Target, a DinB-like domain-containing protein: MKDLYIDKNMNPQVAILYATVTDTFKRLQKLVEGTDEKELSFKGTENNENSIGQLLQHLAVVDLHWVYRLKGEPVPLALDNIYGPMLNEAGELPSLRKHTLQQLMQDYEAVQHMFYEECMKLTENDLTREVFYEKGENATIRWGIWHIADHNRYHQAHISQLRKLYRARMHTR

Starting nanobody (residues numbered sequentially along each chain): QVQLVESGGGLVQAGGSLRLSCAASGFTDNDYEVYWYRQAPGKEREWVAAIRFRTGLTEYADSVKGRFTISRDNAKNTVYLQMNSLKPEDTAVYYCYVRDSGRYWGQGTQVTVSA

Structure prediction before any mutation:
Amino acid sequence: MKDLYIDKNMNPQVAILYATVTDTFKRLQKLVEGTDEKELSFKGTENNENSIGQLLQHLAVVDLHWVYRLKGEPVPLALDNIYGPMLNEAGELPSLRKHTLQQLMQDYEAVQHMFYEECMKLTENDLTREVFYEKGENATIRWGIWHIADHNRYHQAHISQLRKLYRARMHTR
Amino acid sequence: QVQLVESGGGLVQAGGSLRLSCAASGFTDNDYEVYWYRQAPGKEREWVAAIRFRTGLTEYADSVKGRFTISRDNAKNTVYLQMNSLKPEDTAVYYCYVRDSGRYWGQGTQVTVSA
Repeated sequence: MKDLYIDKNMNPQVAILYATVTDTFKRLQKLVEGTDEKELSFKGTENNENSIGQLLQHLAVVDLHWVYRLKGEPVPLALDNIYGPMLNEAGELPSLRKHTLQQLMQDYEAVQHMFYEECMKLTENDLTREVFYEKGENATIRWGIWHIADHNRYHQAHISQLRKLYRARMHTR
Repeated sequence: QVQLVESGGGLVQAGGSLRLSCAASGFTDNDYEVYWYRQAPGKEREWVAAIRFRTGLTEYADSVKGRFTISRDNAKNTVYLQMNSLKPEDTAVYYCYVRDSGRYWGQGTQVTVSA
């Protein structure tokens, strides 16, 4: 049966939004299962796509920034050094810093745990609190939690396409 | 090139007030976040307050909420930190910081709060 797991210890509205994030993360884990280093670094047949590895790294960094928006704090300097920038100086996804699926997913799982801890603290009144967002925009916390799941699903389409292209490349060789 | 210059530090008695300034130059637009950090002797640098320069949205560390106010003057490209009800534990070097594609720190200004 398909359903969302609802954490009874969270505020009910937070718990629904959180459940969309965890469901999406589990689907991502399945989607990337079994990718080796060659597939992780594959940038499409014309070598002009962001690789699966770059997308996983990107998702972890973006979600880390949301964790700290929930906290009402900037990302700590130590974590910023570990996870790196969201974009490089050219405005592109940075080069891959970790090269195995295990390493990339360990980093992202750490962020998922931080996110869980922050969701446990949120109240209903927090959901309408405004935070810094991109390009001079503000966002509410509830929009941000929804956006974590939405953004992840958006990139899962890119990852799915890369896996299809990689398998097609293997058949022609 | 982005440059940040802090001023307004000094010696003050507990319960007193100071206003710090951070003058910014070298930005191509006004769409950036300005942060105040502080570093007490022997401790790690810690975040104090932030302002989104374009919108004026503010955020504060719990340790300073209700006592400190961050504000901006768009015409002067300057951010202020008004510090009221100062305590000895507020003694630190205060830095302004901007992060975009690069990371830019000011030189720091000393704040000393005597008992």

All structures and effects described here are computed predictions about the binding interface, not measurements.

## Mutant 1: E59Q

Q: The starting nanobody has no reliable modelled pose, so no contacts can be assigned to Glu59 in its CDR2. What does E59Q do?

A: It gives a predicted gain and becomes the template, the design on which further replacements are made. Gln59 rests against the target's Gly72 and Phe132. Shedding a negative charge while keeping the side chain's length may suit a surface that includes the target's Glu73 and Glu130.

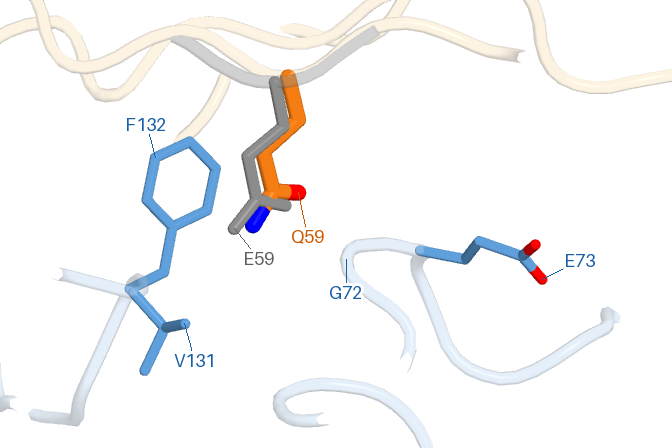
E59Q (old side chain gray, new one orange) with target residues Gly72, Glu73, Val131 and Phe132 in blue. Throughout, dashed lines are the polar contacts of just the one model drawn; the description keeps to bonds found in a majority of the models.

## Mutant 2: A50V

Q: Ala50 in CDR2 lies against the target's Phe132. How does A50V fare?

A: It is predicted to destabilize the complex severely, and Ala50 stays. The pose becomes uncertain, possibly because a branched side chain crowds the aromatic ring where a methyl group fits.

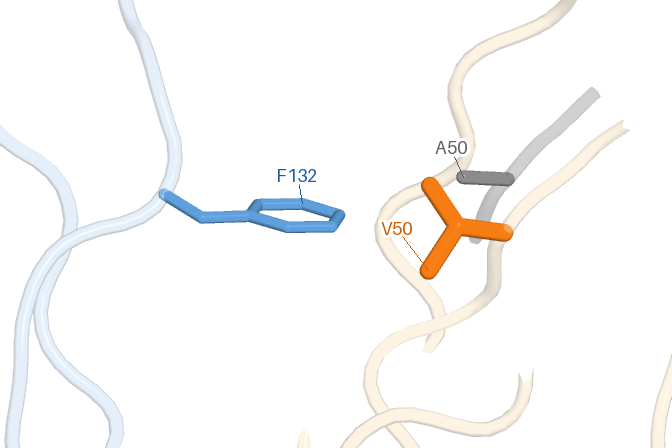
A50V with the target's Phe132.

## Mutant 3: L57W

Q: Leu57 in CDR2 contacts the target's strand residues Glu130, Val131, Phe132 and Asn138. What follows from L57W?

A: The predicted loss is large, so the template is unchanged. No dependable pose emerges. The site may require leucine's particular shape, which a broad, rigid indole cannot reproduce.

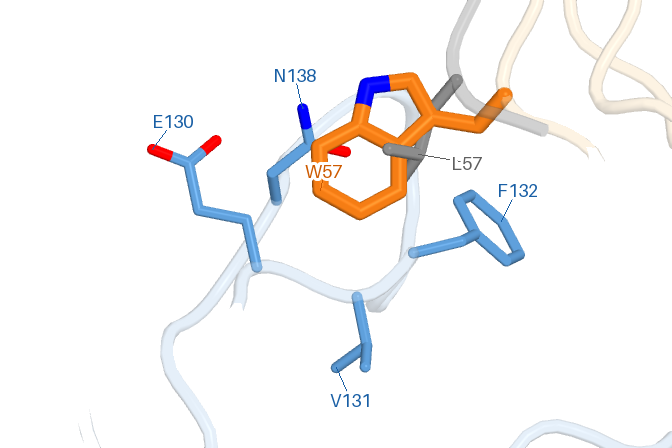
L57W with the target's Glu130, Val131, Phe132 and Asn138.

## Mutant 4: Y35M

Q: Tyr35 in CDR1 sits against Pro74 in a target loop. What is the effect of Y35M?

A: The mutant underperforms in silico and is dropped. Its placement on the target is unclear. Methionine lacks both the ring and the hydroxyl of tyrosine, and either could matter.

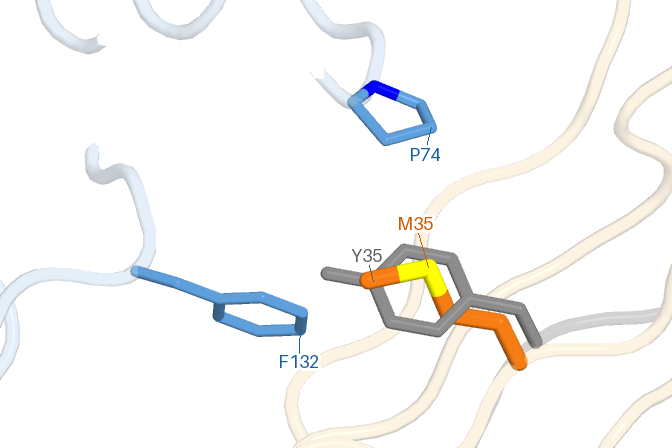
Y35M with the target's Pro74 and Phe132.

## Mutant 5: R99Q

Q: Arg99 in CDR3 forms a salt bridge with Asp80 on a target helix. What happens with R99Q?

A: The replacement is predicted to be harmless but brings no advantage, so Arg99 remains. Gln99 only grazes Asp80, and the binder's Arg54 loses its hydrogen bond to the target's Gly136 backbone. The salt bridge apparently contributes little, perhaps because water competes for the charges.

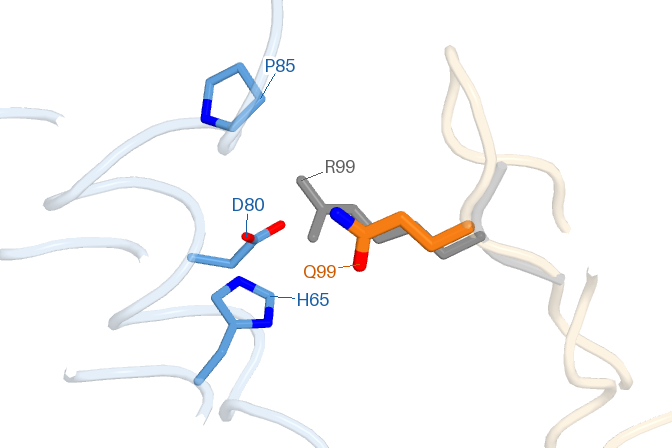
R99Q with the target's His65, Asp80 and Pro85.

## Mutant 6: I51Q

Q: Ile51 in CDR2 makes only glancing contact with the target's Phe132. How does I51Q compare with the template?

A: It is predicted to be harmful and is set aside. The pose is no longer well defined, which so faint a contact hardly explains. This residue usually points into a nanobody's core, so isoleucine may support CDR2 from behind.

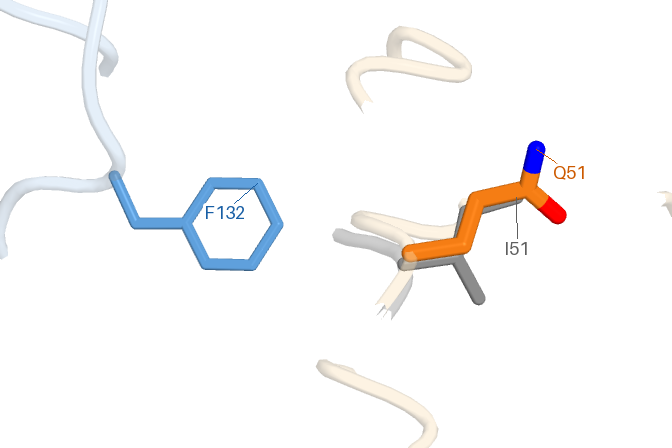
I51Q with the target's Phe132.

## Mutant 7: R99Y

Q: R99Y puts an aromatic ring in place of the arginine paired with the target's Asp80. What is the result?

A: There is essentially no predicted change, and the template stands. Tyr99 leans on the target's His65 and hydrogen-bonds to its Met86 backbone, while the binder's Arg45 gains contact with the target's Leu77. These new contacts seem worth about as much as the one surrendered.

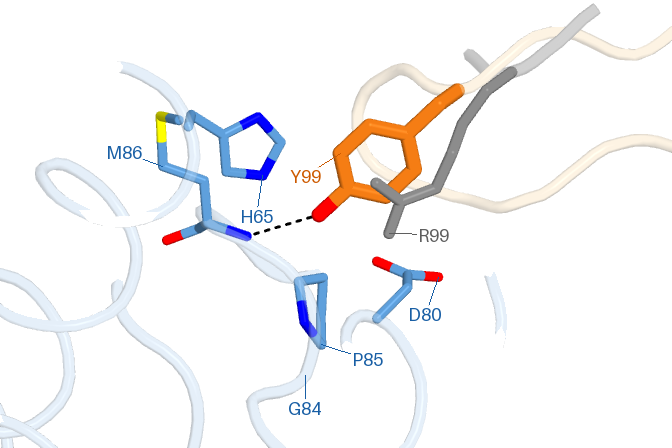
R99Y with the target's His65, Asp80, Gly84, Pro85 and Met86.

## Mutant 8: Y35F

Q: Y35F removes just the hydroxyl from the tyrosine that touches the target's Pro74. What does that do?

A: It is predicted to destabilize the complex, so Tyr35 is kept. The pose is uncertain even with the ring intact. Together with Y35M, this suggests that the hydroxyl matters, although the contact with Pro74 does not show why.

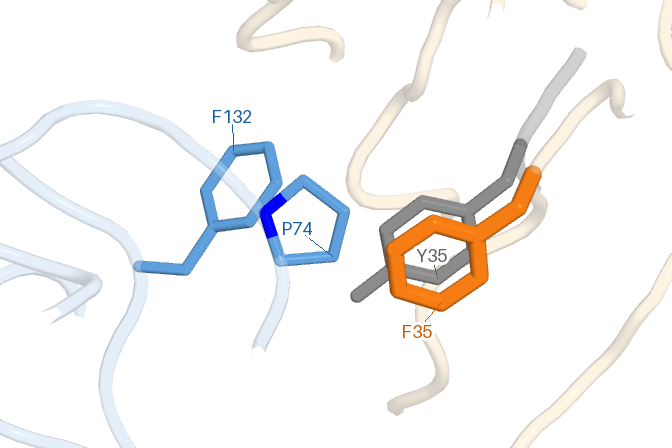
Y35F with the target's Pro74 and Phe132.

## Mutant 9: L57Y

Q: How does L57Y fare where the binder's leucine meets the target's Glu130, Val131, Phe132 and Asn138?

A: It underperforms badly in silico and is discarded. As with tryptophan, no trustworthy pose is found. A flat ring is probably a poor match for the surface that leucine covers.

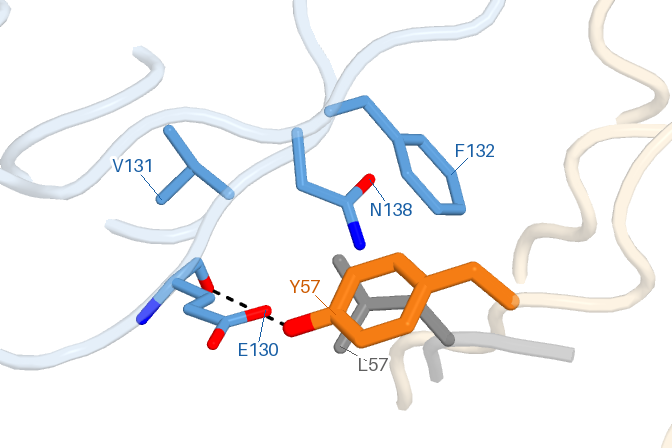
L57Y with the target's Glu130, Val131, Phe132 and Asn138.

## Mutant 10: L57I

Q: L57I places an isomer of leucine against the same target strands. What is the outcome?

A: Another large predicted loss leaves Leu57 in place. The pose is again unreliable, though size and hydrophobicity are nearly the same. Isoleucine branches closer to the backbone, which points to shape as the requirement.

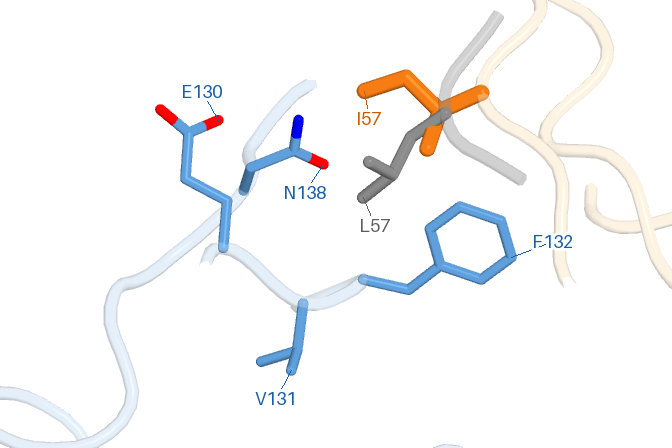
L57I with the target's Glu130, Val131, Phe132 and Asn138.

## Mutant 11: I51G

Q: I51G deletes the side chain that brushes the target's Phe132. How does the design respond?

A: The mutant shows a predicted loss and goes no further. It has no settled pose. Glycine and glutamine both remove a branched hydrophobic group, consistent with Ile51 bracing the nanobody itself.

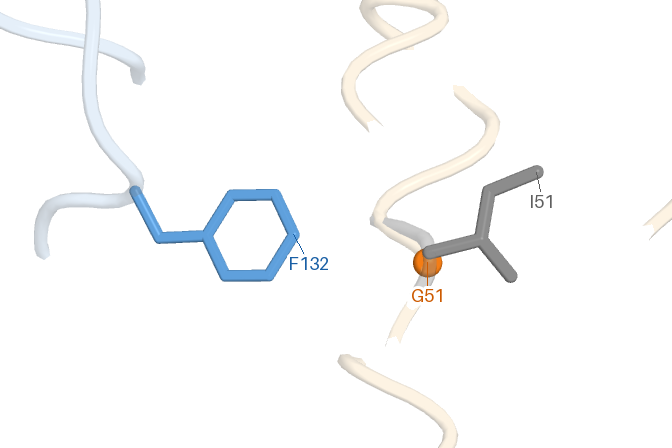
I51G with the target's Phe132.

## Mutant 12: R99E

Q: R99E reverses the charge of the residue bridged to the target's Asp80. What follows?

A: The reversal is predicted to be neutral and is not adopted. Glu99 sits near Asp80 despite their like charges. With arginine, glutamine, tyrosine and glutamate performing similarly, this position probably does little to hold the complex together.

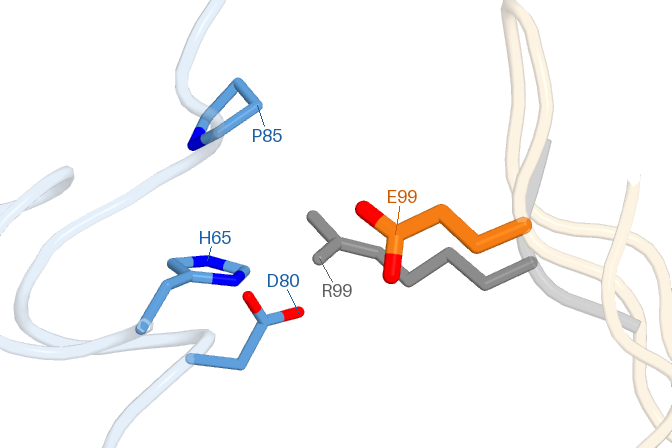
R99E with the target's His65, Asp80 and Pro85.

## Mutant 13: Q59N

Q: The template's Gln59 touches the target's Gly72 and Phe132. What comes of Q59N, which shortens it by a methylene?

A: The replacement is predicted to be harmful, and Gln59 stays. The pose becomes doubtful. Asparagine is also a neutral amide, so the position seems to need glutamine's reach as well as its lack of charge.

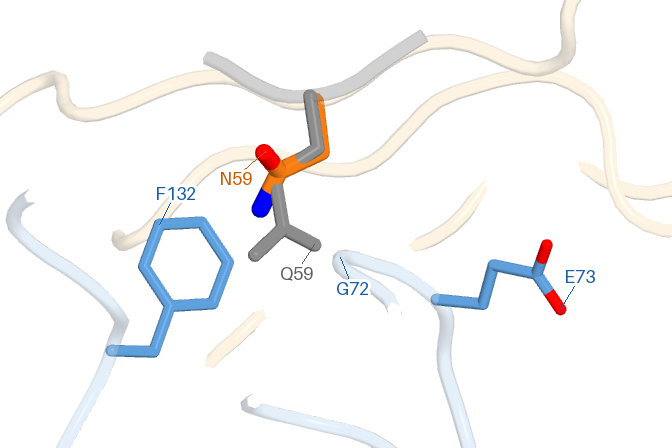
Q59N with the target's Gly72, Glu73 and Phe132.

## Mutant 14: R52N

Q: Arg52 in CDR2 lies against the target's Phe132 and Gly136 and hydrogen-bonds to the Tyr133 backbone. What does R52N do?

A: It outperforms the template by a wide margin in silico, making E59Q/R52N the new template. Asn52 keeps the packing against Phe132 and Gly136 but exchanges the Tyr133 bond for hydrogen bonds to Asn138 and the Gly136 backbone. A short amide that both donates and accepts probably fits this turn more snugly than a long, flexible arginine.

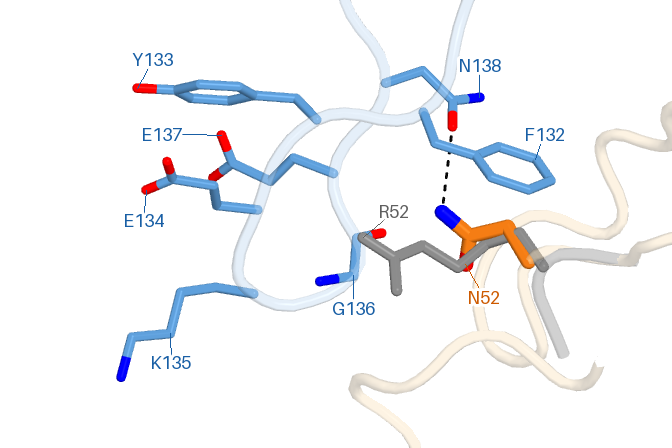
R52N with the target's Phe132, Tyr133, Gly136 and Asn138 and their neighbours.

## Mutant 15: L57V

Q: In the new template, Leu57 still contacts the target's Glu130, Val131, Phe132 and Asn138. What is the effect of L57V?

A: It is predicted to destabilize the complex greatly, so leucine is retained. Val57 reaches only Phe132. The binder's Ala50 loses contact with Phe132, and Asn52 loses its hydrogen bonds to Gly136 and Asn138. A new contact between the binder's Arg45 and the target's Leu77 does not compensate. Leucine's length and shape appear to seat the surrounding CDR2 residues too.

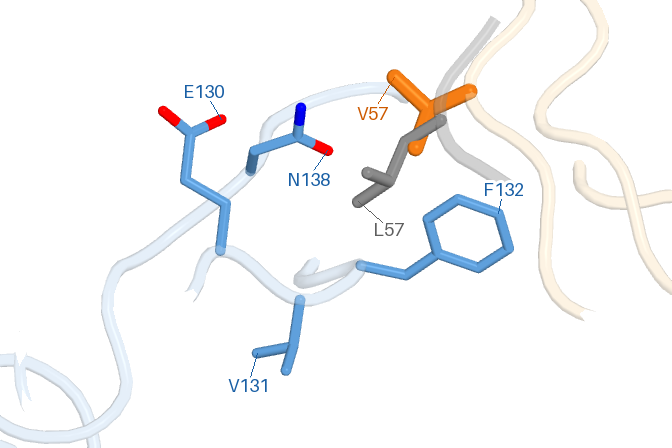
L57V with the target's Glu130, Val131, Phe132 and Asn138.

## Mutant 16: G102N

Q: Gly102 in CDR3 has no persistent contact with the target. How does G102N fare?

A: The replacement is predicted to be helpful and joins the template. Asn102 packs against and hydrogen-bonds to Glu89 in a target loop, and the binder's Ser101 gains contact with the target's Asn88. The amide likely supplies a donor for the acidic residue where glycine had no side chain to offer.

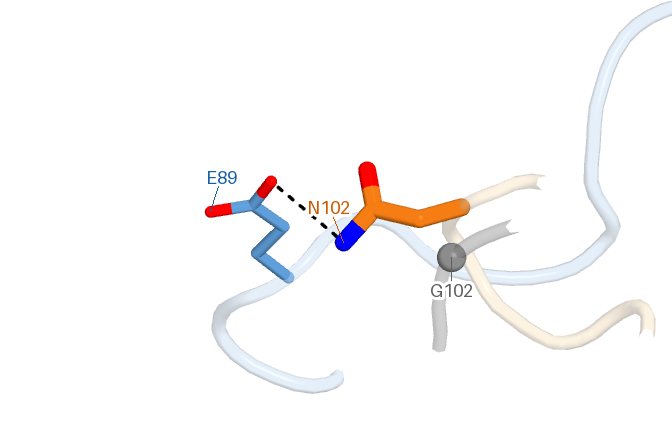
G102N with the target's Glu89.

## What this target wants

The best design, E59Q/R52N/G102N, far outperforms the start in silico and has a confidently predicted interface.

Final sequence: QVQLVESGGGLVQAGGSLRLSCAASGFTDNDYEVYWYRQAPGKEREWVAAINFRTGLTQYADSVKGRFTISRDNAKNTVYLQMNSLKPEDTAVYYCYVRDSNRYWGQGTQVTVSA

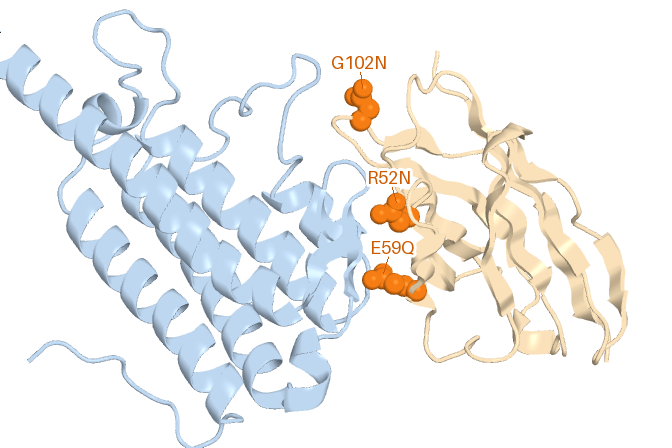
The final complex, with the target pale blue, the binder pale orange and the side chains changed from the start as orange spheres.

The predictions favor a closely fitted CDR2 around the target's Phe132 and the turn leading to Asn138. That means a small alanine at binder position 50, a compact hydrogen-bonding asparagine at 52, leucine specifically at 57, and glutamine's neutral reach at 59. They also favor keeping Ile51, probably for internal support, and Tyr35 with its hydroxyl beside the target's Pro74.

In CDR3, they favor asparagine at 102, facing the target's Glu89, while position 99 tolerates varied chemistry. In the final model, the binder's Tyr37, Tyr97 and Trp105 also meet the target's Leu77, and Arg103 bonds to its Asp80 and Asn81, though these positions remain untested.

The changes the predictions most disfavor are valine at 50 and aromatic or beta-branched residues at 57. Replacing Tyr35 or Ile51, or shortening Gln59, also carries a predicted cost.